The target here was a DUF6973 domain-containing protein from Pseudomonadota, and the binder was a 68-residue minibinder.

Target sequence: MDFVIKGLLTNLTPSEKIFLISHPSHVTTIRDNANTASREAHRRFARNGLYNGVGDAFRHCYWSAMLARDIGVENATRFTTAHEAYDANPAQERAMDLHNNSVGVAIGEAHPNANDSVLALFCIDALNEEKLMTSLPETGEAY
Starting binder sequence: QRFFASMSPAERRRFIRDLQREVREEQGDPNIPLELTGELAPPNDPADQEAFEEIAERNLLEIDDLLQ

A model of the two together, with the target as the first chain:
Amino acid sequence: MDFVIKGLLTNLTPSEKIFLISHPSHVTTIRDNANTASREAHRRFARNGLYNGVGDAFRHCYWSAMLARDIGVENATRFTTAHEAYDANPAQERAMDLHNNSVGVAIGEAHPNANDSVLALFCIDALNEEKLMTSLPETGEAY
Amino acid sequence: QRFFASMSPAERRRFIRDLQREVREEQGDPNIPLELTGELAPPNDPADQEAFEEIAERNLLEIDDLLQ
């Protein structure tokens, strides 16, 4: 199964898929922002920090910021929540990811004219100011 | 790439219904607020389900076009 399927739909949750089918005009933007966030995280962070660490926290923040800028706060919140909605997602990792997504959405909302590089720097600021969760919460309770 | 266009109409509708079923299964998860996941449950009325499938099928074909 390939791009739409392999690149975009391969690892997508059912909720992500139904969102994209309901909003086809956002498909390429969501894909491009996800790829940009992944590349920048890999460029900035060591491989081990990209799994539930500082790199993963940055990636979620940056992706969510670009989405909020590009498709609006409501759609960004819906899609990034759908991203976390799968059976095998441990509650602790989900809570961390939802928090970091919400920080990113707020950044994108606050900077609707910022380019990708500027949004990345705001997400780095959030990381350095300890606004992102970079380790698993003890109980894993979600909002 | 023309992935959805190569399906039959019946296959596209089956794909849509399978997704809706999977989303309903996620909605049973108490840790995921229903209103935050977007386009969630199918309509209760069969006529509304048919209209949804018509729109969704057209949108699958639009996705093919956007990704050429």

Every structure and every binding outcome you'll hear about was computed by a model, and nothing was measured in a lab.

The first round took the starting design as its parent sequence and made p.Leu36Pro/p.Glu39Arg. For this variant, the predicted binding affinity held about steady, so the parent sequence stayed as it was. Leu36, on the binder's first strand, had rested against the target's Thr81, and Pro36 lost that contact. On the second strand, Glu39 had only brushed the target's His23 and Arg78, while Arg39 grazed Ser22 and His23. Nearby, the binder's Leu40 picked up the target's Phe19, which may have offset the loss at position 36.

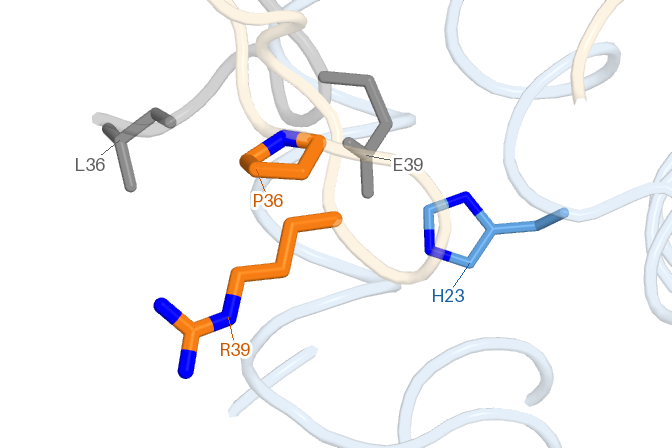
Close-up of p.Leu36Pro/p.Glu39Arg, old side chains gray, new ones orange and the target's His23 blue, with the old binder laid onto the new pose. Dashes in these pictures mark polar contacts in a single prediction; the discussion ignores those that don't recur across predictions.

Round two was p.Pro33Phe/p.Leu67Trp. Predicted binding to the target after this pair was reduced, and by a large margin, so neither substitution was kept. Pro33, in a loop, had made no lasting contact, and Phe33 now lay against the target's Ile18. Leu67, near the end of the second helix, had touched Val27, and Trp67 reached Val4 and Ile5 as well. So the new side chains gained contacts, yet the design fared far worse. Elsewhere, the binder's Glu26 lost its hydrogen bond to Ser15 and came close to the target's Asp87. Two negative charges repel, which may be part of the cost. The pair was never split, so neither change can be blamed alone.

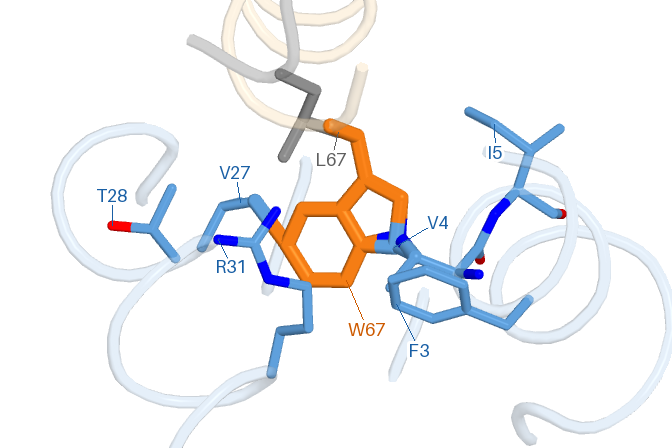
Close-up of p.Leu67Trp, with the target's Phe3, Val4, Ile5, Val27, Thr28 and Arg31.

In round three the binder's first helix was changed by p.Val23Glu. The model evaluated binding for this variant and predicted that the substitution hurt it, so the parent sequence stood. Val23 had nestled against the target's Pro14 and Ile18. Glu23 kept Ile18 and gained a hydrogen bond to Ser15, but lost Pro14. A likely reading is that a charged side chain suits this mostly greasy spot poorly, even with a polar partner in reach.

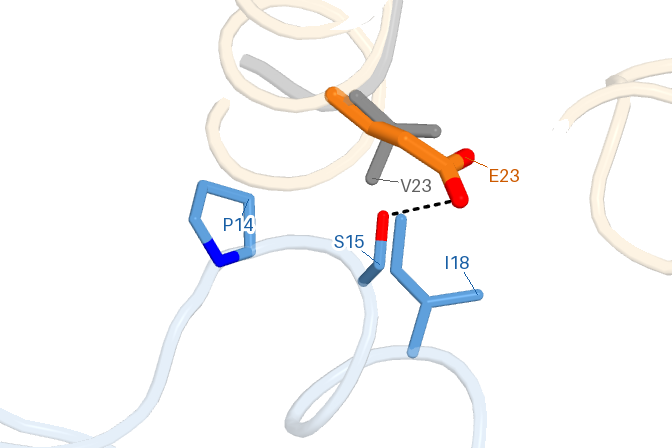
Close-up of p.Val23Glu, with the target's Pro14, Ser15 and Ile18.

Round four brought p.Phe3Ser/p.Glu62Lys. Applied to the parent sequence, the pair was predicted to disfavor binding, and it was set aside. Phe3, in the binder's opening loop, had covered the target's Ile5, and Ser3 held nothing there. Glu62, on the second helix, had leaned on Pro24, and Lys62 did not. The whole pose shifted too. Serine is small and polar, so losing the aromatic ring probably hurt, but the two changes can't be separated.

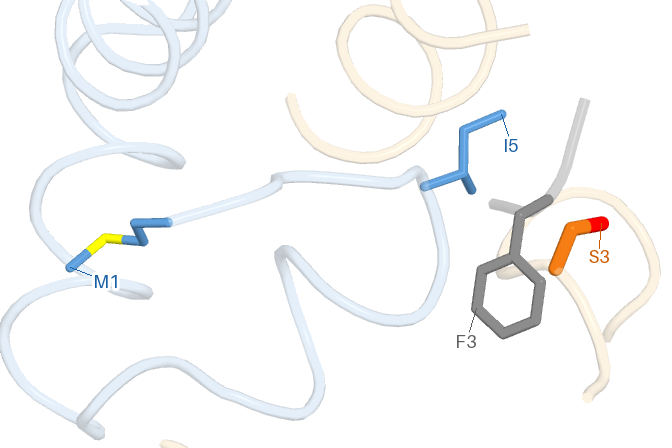
Close-up of p.Phe3Ser, with the target's Met1 and Ile5.

Round five returned to position 62 with p.Glu62Arg/p.Leu66Ile. For this variant, the predicted binding affinity improved, and both substitutions were carried forward into a new parent sequence. Arg62 stayed against the target's Pro24, as Glu62 had. Next door on the same helix, Leu66 had merely skimmed Pro24, Ser25 and Thr28, whereas Ile66 settled firmly on Pro24. The binder's Phe15 and Ile63 both gained Leu8, while Leu67 swapped Val27 for Asp2 and Ile32 let go of Ala85. The added greasy contacts plausibly helped, though which substitution earned them is unknown.

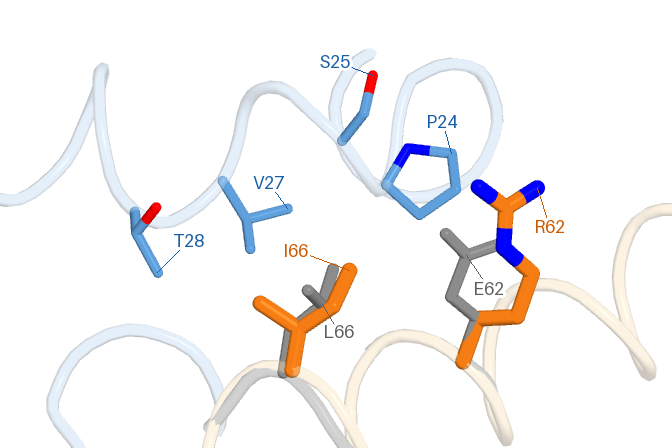
Close-up of p.Glu62Arg/p.Leu66Ile, with the target's Pro24, Ser25, Val27 and Thr28.

Round six was p.Leu19Lys, on the first helix. Predicted binding after this substitution was reduced, very sharply, and the parent sequence was unchanged. Leu19 had sat against the target's Pro14, Lys17 and Ile18. For Lys19 the model gave no placement it could stand behind, so there are no new contacts to describe. Still, lysine would put a positive charge beside the target's own Lys17, and that is a reasonable suspect.

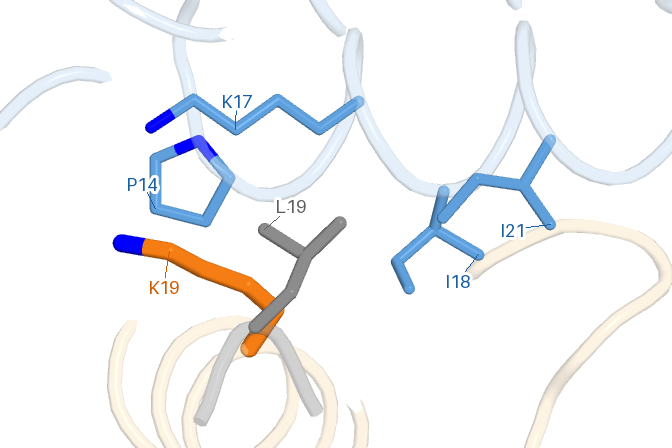
Close-up of p.Leu19Lys, with the target's Pro14, Lys17, Ile18 and Ile21.

Round seven went back to position 23 with p.Val23Leu. The variant was evaluated in the model, and the substitution was predicted to hurt binding badly, so Val23 stayed. Val23 had been touching the target's Pro14 and Ile18. Leucine is just as greasy and only a little larger, but the model could not settle on a pose for this variant. The contacts therefore don't explain the size of the drop.

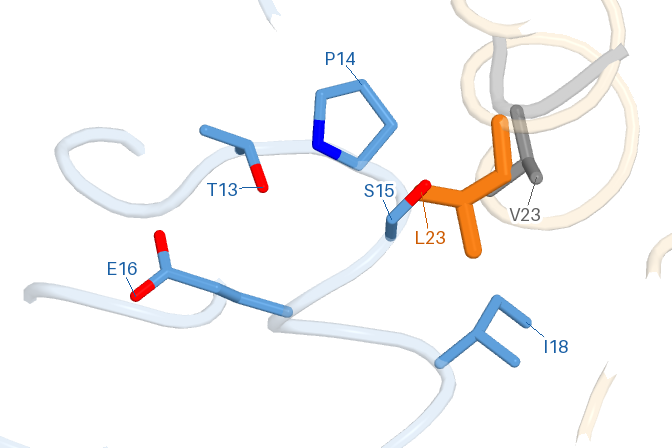
Close-up of p.Val23Leu, laid onto the earlier design's pose, with the target's Thr13, Pro14, Ser15, Glu16 and Ile18.

Round eight tried p.Ile63Phe, in the middle of the second helix's contact surface. Applied to the parent sequence, it was predicted to disfavor binding strongly, and it was dropped. Ile63 had touched four target residues: Leu8, Ile21, Pro24 and Val27. Phe63 kept only Val27 and added Leu20. Around it, the binder's Phe3 lost Ile5, Phe15 lost Leu8 and Leu67 lost Asp2, while Ile32 regained Ala85 and Leu40 found Ile18. The bulkier ring probably didn't fit where isoleucine had.

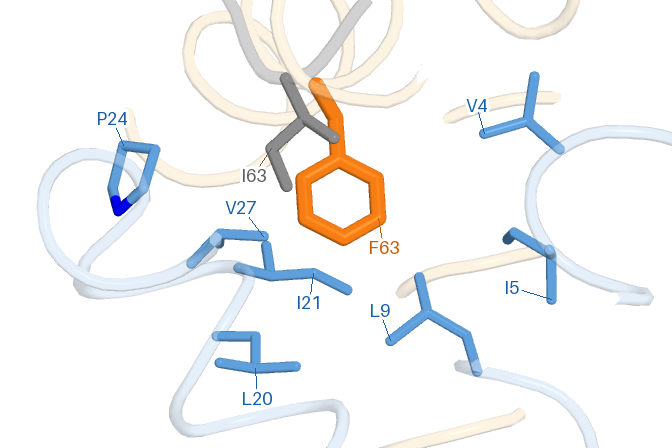
Close-up of p.Ile63Phe, with the target's Val4, Ile5, Leu9, Leu20, Ile21, Pro24 and Val27.

Round nine paired p.Val23Glu/p.Asp64Glu. For this variant, the predicted binding affinity declined steeply, and the parent sequence held. Glu23 sat near the target's Ser15 and Ile18, again without Pro14, and this time formed no hydrogen bond. Asp64, on the second helix, had just grazed Ile5, and Glu64 touched nothing steadily. The pose moved, and the binder's Phe3 and Phe4 both came away from Ile5, with Phe4 and Phe15 turning to Leu9 instead. Charge at position 23 is again a plausible culprit, but this pair alone can't prove it.

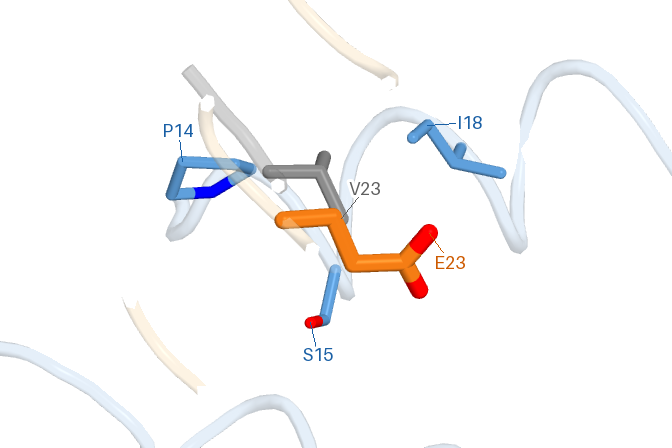
Close-up of p.Val23Glu, with the target's Pro14, Ser15 and Ile18.

Round ten placed the same glutamate beside a different partner, p.Val23Glu/p.Thr37Gly. Predicted binding to the target was reduced, again by a lot, and neither substitution was kept. Glu23 now made no lasting contact at all, and the binder's Leu19 lost Pro14. Thr37, in the loop after the first strand, had only brushed His23, and Gly37 didn't touch the target. The lost greasy contacts on the first helix fit the decline, though glycine's share stayed open.

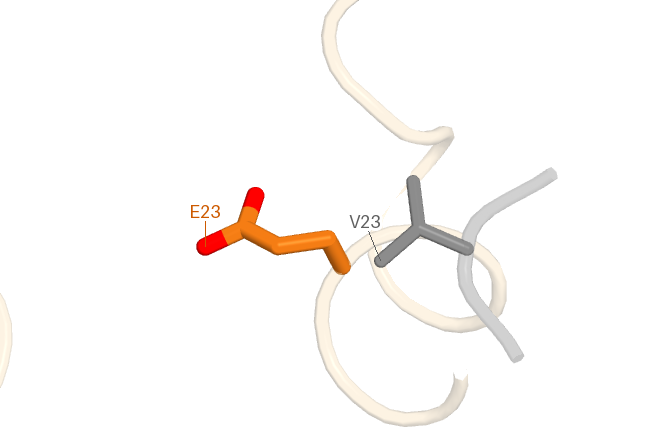
Close-up of p.Val23Glu, with the old binder laid onto the new pose and no target residue close enough to be drawn.

Round eleven was p.Gln20Ala/p.Ala41Tyr. Binding was evaluated computationally, and the pair was predicted to help, so both were carried forward into the parent sequence. Neither new side chain touched the target. Gln20, on the first helix, had grazed Ile18, and Ala20 gave that up. Ala41, on the second strand, had no contact before, and Tyr41 had none after. The gains came elsewhere: Leu40's backbone formed a hydrogen bond to the target's Ser22, and Phe52 met Ile18. The effect looks indirect, and the contacts don't say how it arose.

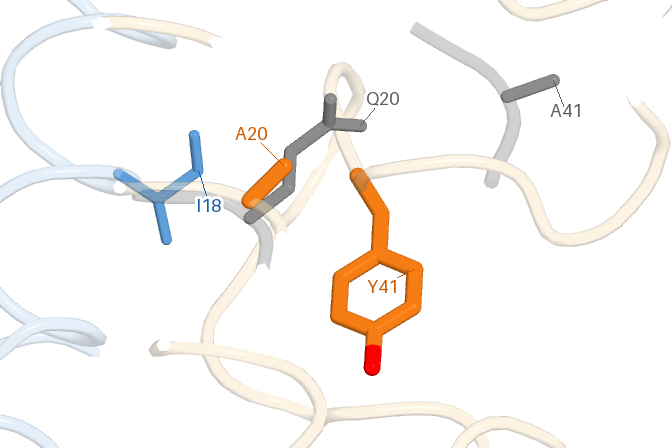
Close-up of p.Gln20Ala/p.Ala41Tyr, with the target's Ile18.

Round twelve tested p.Thr37Gly by itself. Applied to the parent sequence, it was predicted to favor binding, and Gly37 was carried forward. Neither residue touched the target steadily, but the neighbors rearranged. Leu40 gave up both its contacts with the target's Ser22. In exchange, Glu35's backbone took up a hydrogen bond to Ser22, its side chain formed a salt bridge with Arg78, and Leu36 rested on Ser22. The new pairing of opposite charges may account for some of the gain.

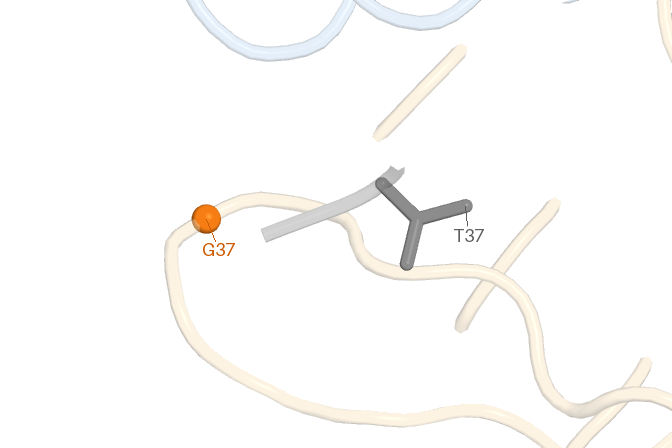
Close-up of p.Thr37Gly, with the old binder laid onto the new pose and no target residue close enough to be drawn.

Round thirteen changed both helices, with p.Leu19Gln/p.Asn59Ala. For this variant, the predicted binding affinity declined heavily, and the parent sequence stood. Gln19 gained a hydrogen bond to the target's Lys17 and kept Ile18, but lost Pro14. Asn59's side chain had bonded to the backbone of Ile21 and leaned on Pro24. Ala59, too short and nonpolar for that bond, kept only its contact with Ile21. Both losses could matter, and nothing here separates them.

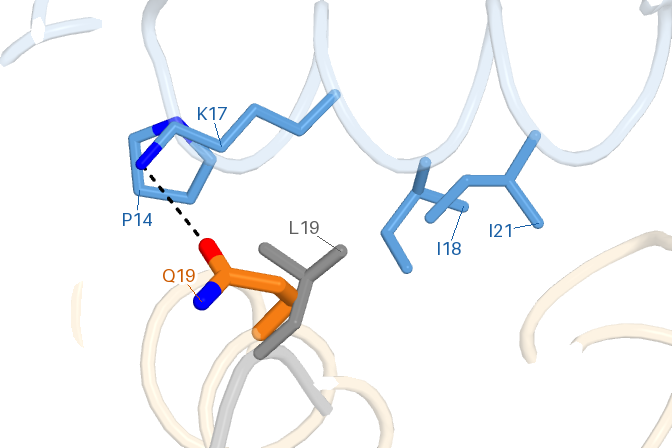
Close-up of p.Leu19Gln, with the target's Pro14, Lys17, Ile18 and Ile21.

Round fourteen repeated p.Val23Leu, now in the updated parent sequence. Predicted binding was about unchanged, and Val23 was retained. Leu23 touched the same target residues, Pro14 and Ile18, in keeping with two similar greasy side chains. Some contacts around it disappeared: Glu26 with Ala85, Gln27's hydrogen bond to Ser15, and the one from Glu35's backbone to Ser22. Why leucine looked so much worse in the earlier background isn't clear.

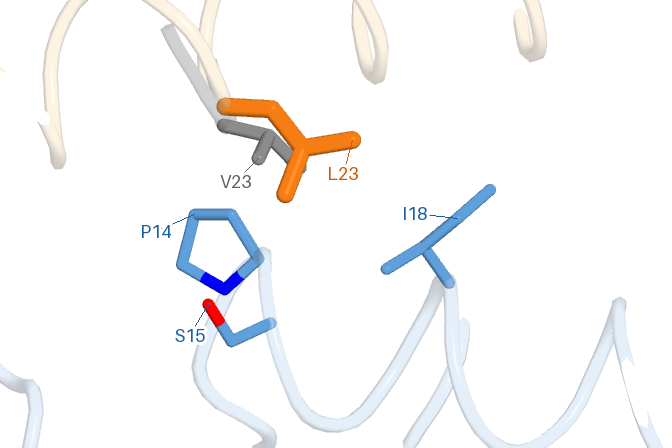
Close-up of p.Val23Leu, with the target's Pro14, Ser15 and Ile18.

Round fifteen isolated p.Asp64Glu. The model evaluated it and predicted that it neither helped nor hurt binding to any real degree, so Asp64 remained. The longer Glu64 rested on the target's Ile5, which Asp64 had only skimmed. Meanwhile Phe3 lost Ile5 and Ile63 lost Leu8, while Phe4 gained Leu9 and Leu67 gained Val27. Gains and losses may simply have balanced.

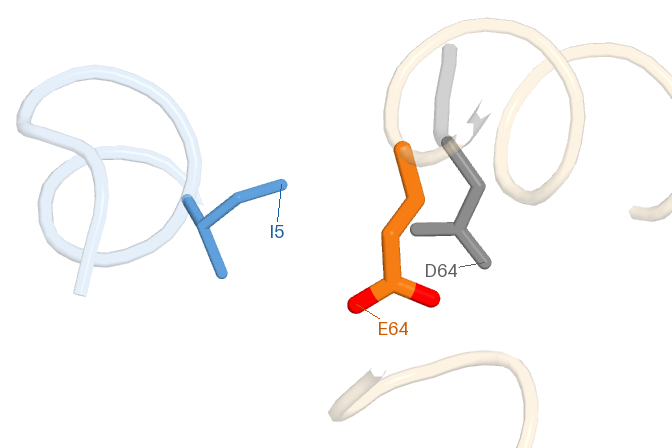
Close-up of p.Asp64Glu, with the target's Ile5.

Round sixteen was p.Phe4Leu, in the binder's opening loop. Applied to the parent sequence, it was predicted to disfavor binding, and Phe4 stayed. Phe4 had lain firmly against the target's Ile5 and Leu8, and Leu4 barely reached either. Ile63 also lost Leu8, and Leu67 lost Asp2 and Ile5. Leucine is smaller and has no aromatic ring, so it probably filled this spot less well.

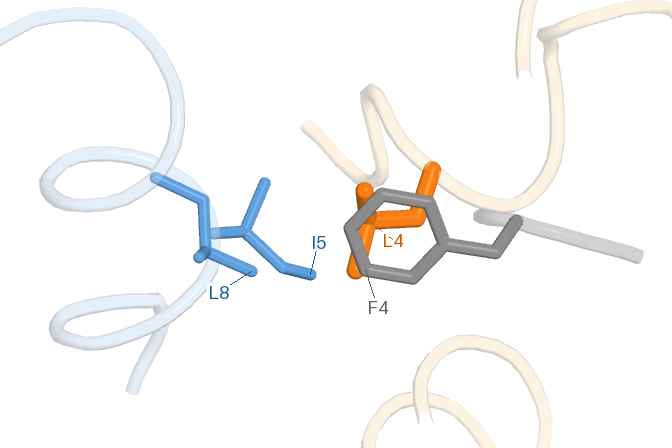
Close-up of p.Phe4Leu, with the target's Ile5 and Leu8.

That left the parent sequence from round twelve as the overall best, predicted to bind far better than the start. It carried p.Gln20Ala/p.Thr37Gly/p.Ala41Tyr/p.Glu62Arg/p.Leu66Ile.

Best binder sequence: QRFFASMSPAERRRFIRDLAREVREEQGDPNIPLELGGELYPPNDPADQEAFEEIAERNLLRIDDILQ

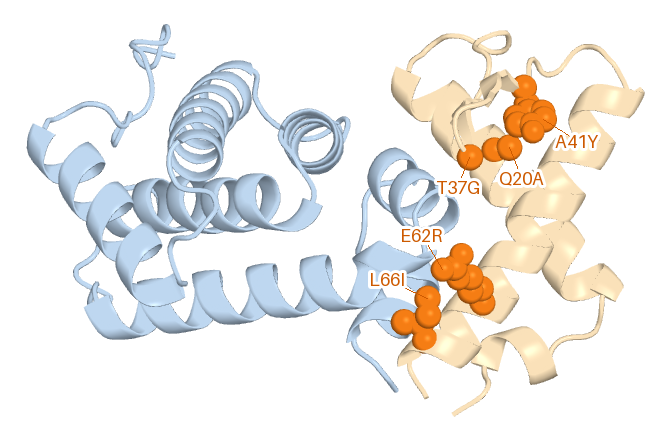
The whole final complex, target pale blue and binder pale orange, with the side chains that differ from the start as orange spheres.

So what did this target want from a binder? Mostly, the predictions favored greasy side chains of the right size. On the first helix, Leu19 and Val23 covered the target's Pro14 and Ile18. Lysine at 19 was predicted to be far worse, and glutamine did no better alongside a second change. Glutamate at 23 lost ground all three times, once on its own, while leucine there gave mixed results.

On the second helix, Ile63 bridged Leu8, Ile21, Pro24 and Val27, and phenylalanine was a poor swap. Leu67 is best left alone, since tryptophan fared badly, though only as part of a pair. In the opening loop, Phe4 appeared to need its aromatic ring, and Phe3 probably did too.

A few polar contacts seemed worth keeping: Asn59 to the backbone of Ile21, and Glu35 to Ser22 and Arg78. Arginine at 62 and isoleucine at 66 were favored together. Position 64 accepted aspartate or glutamate. And the changes at 20, 37 and 41 are a reminder that residues making no steady contact of their own can still shift the predicted interface.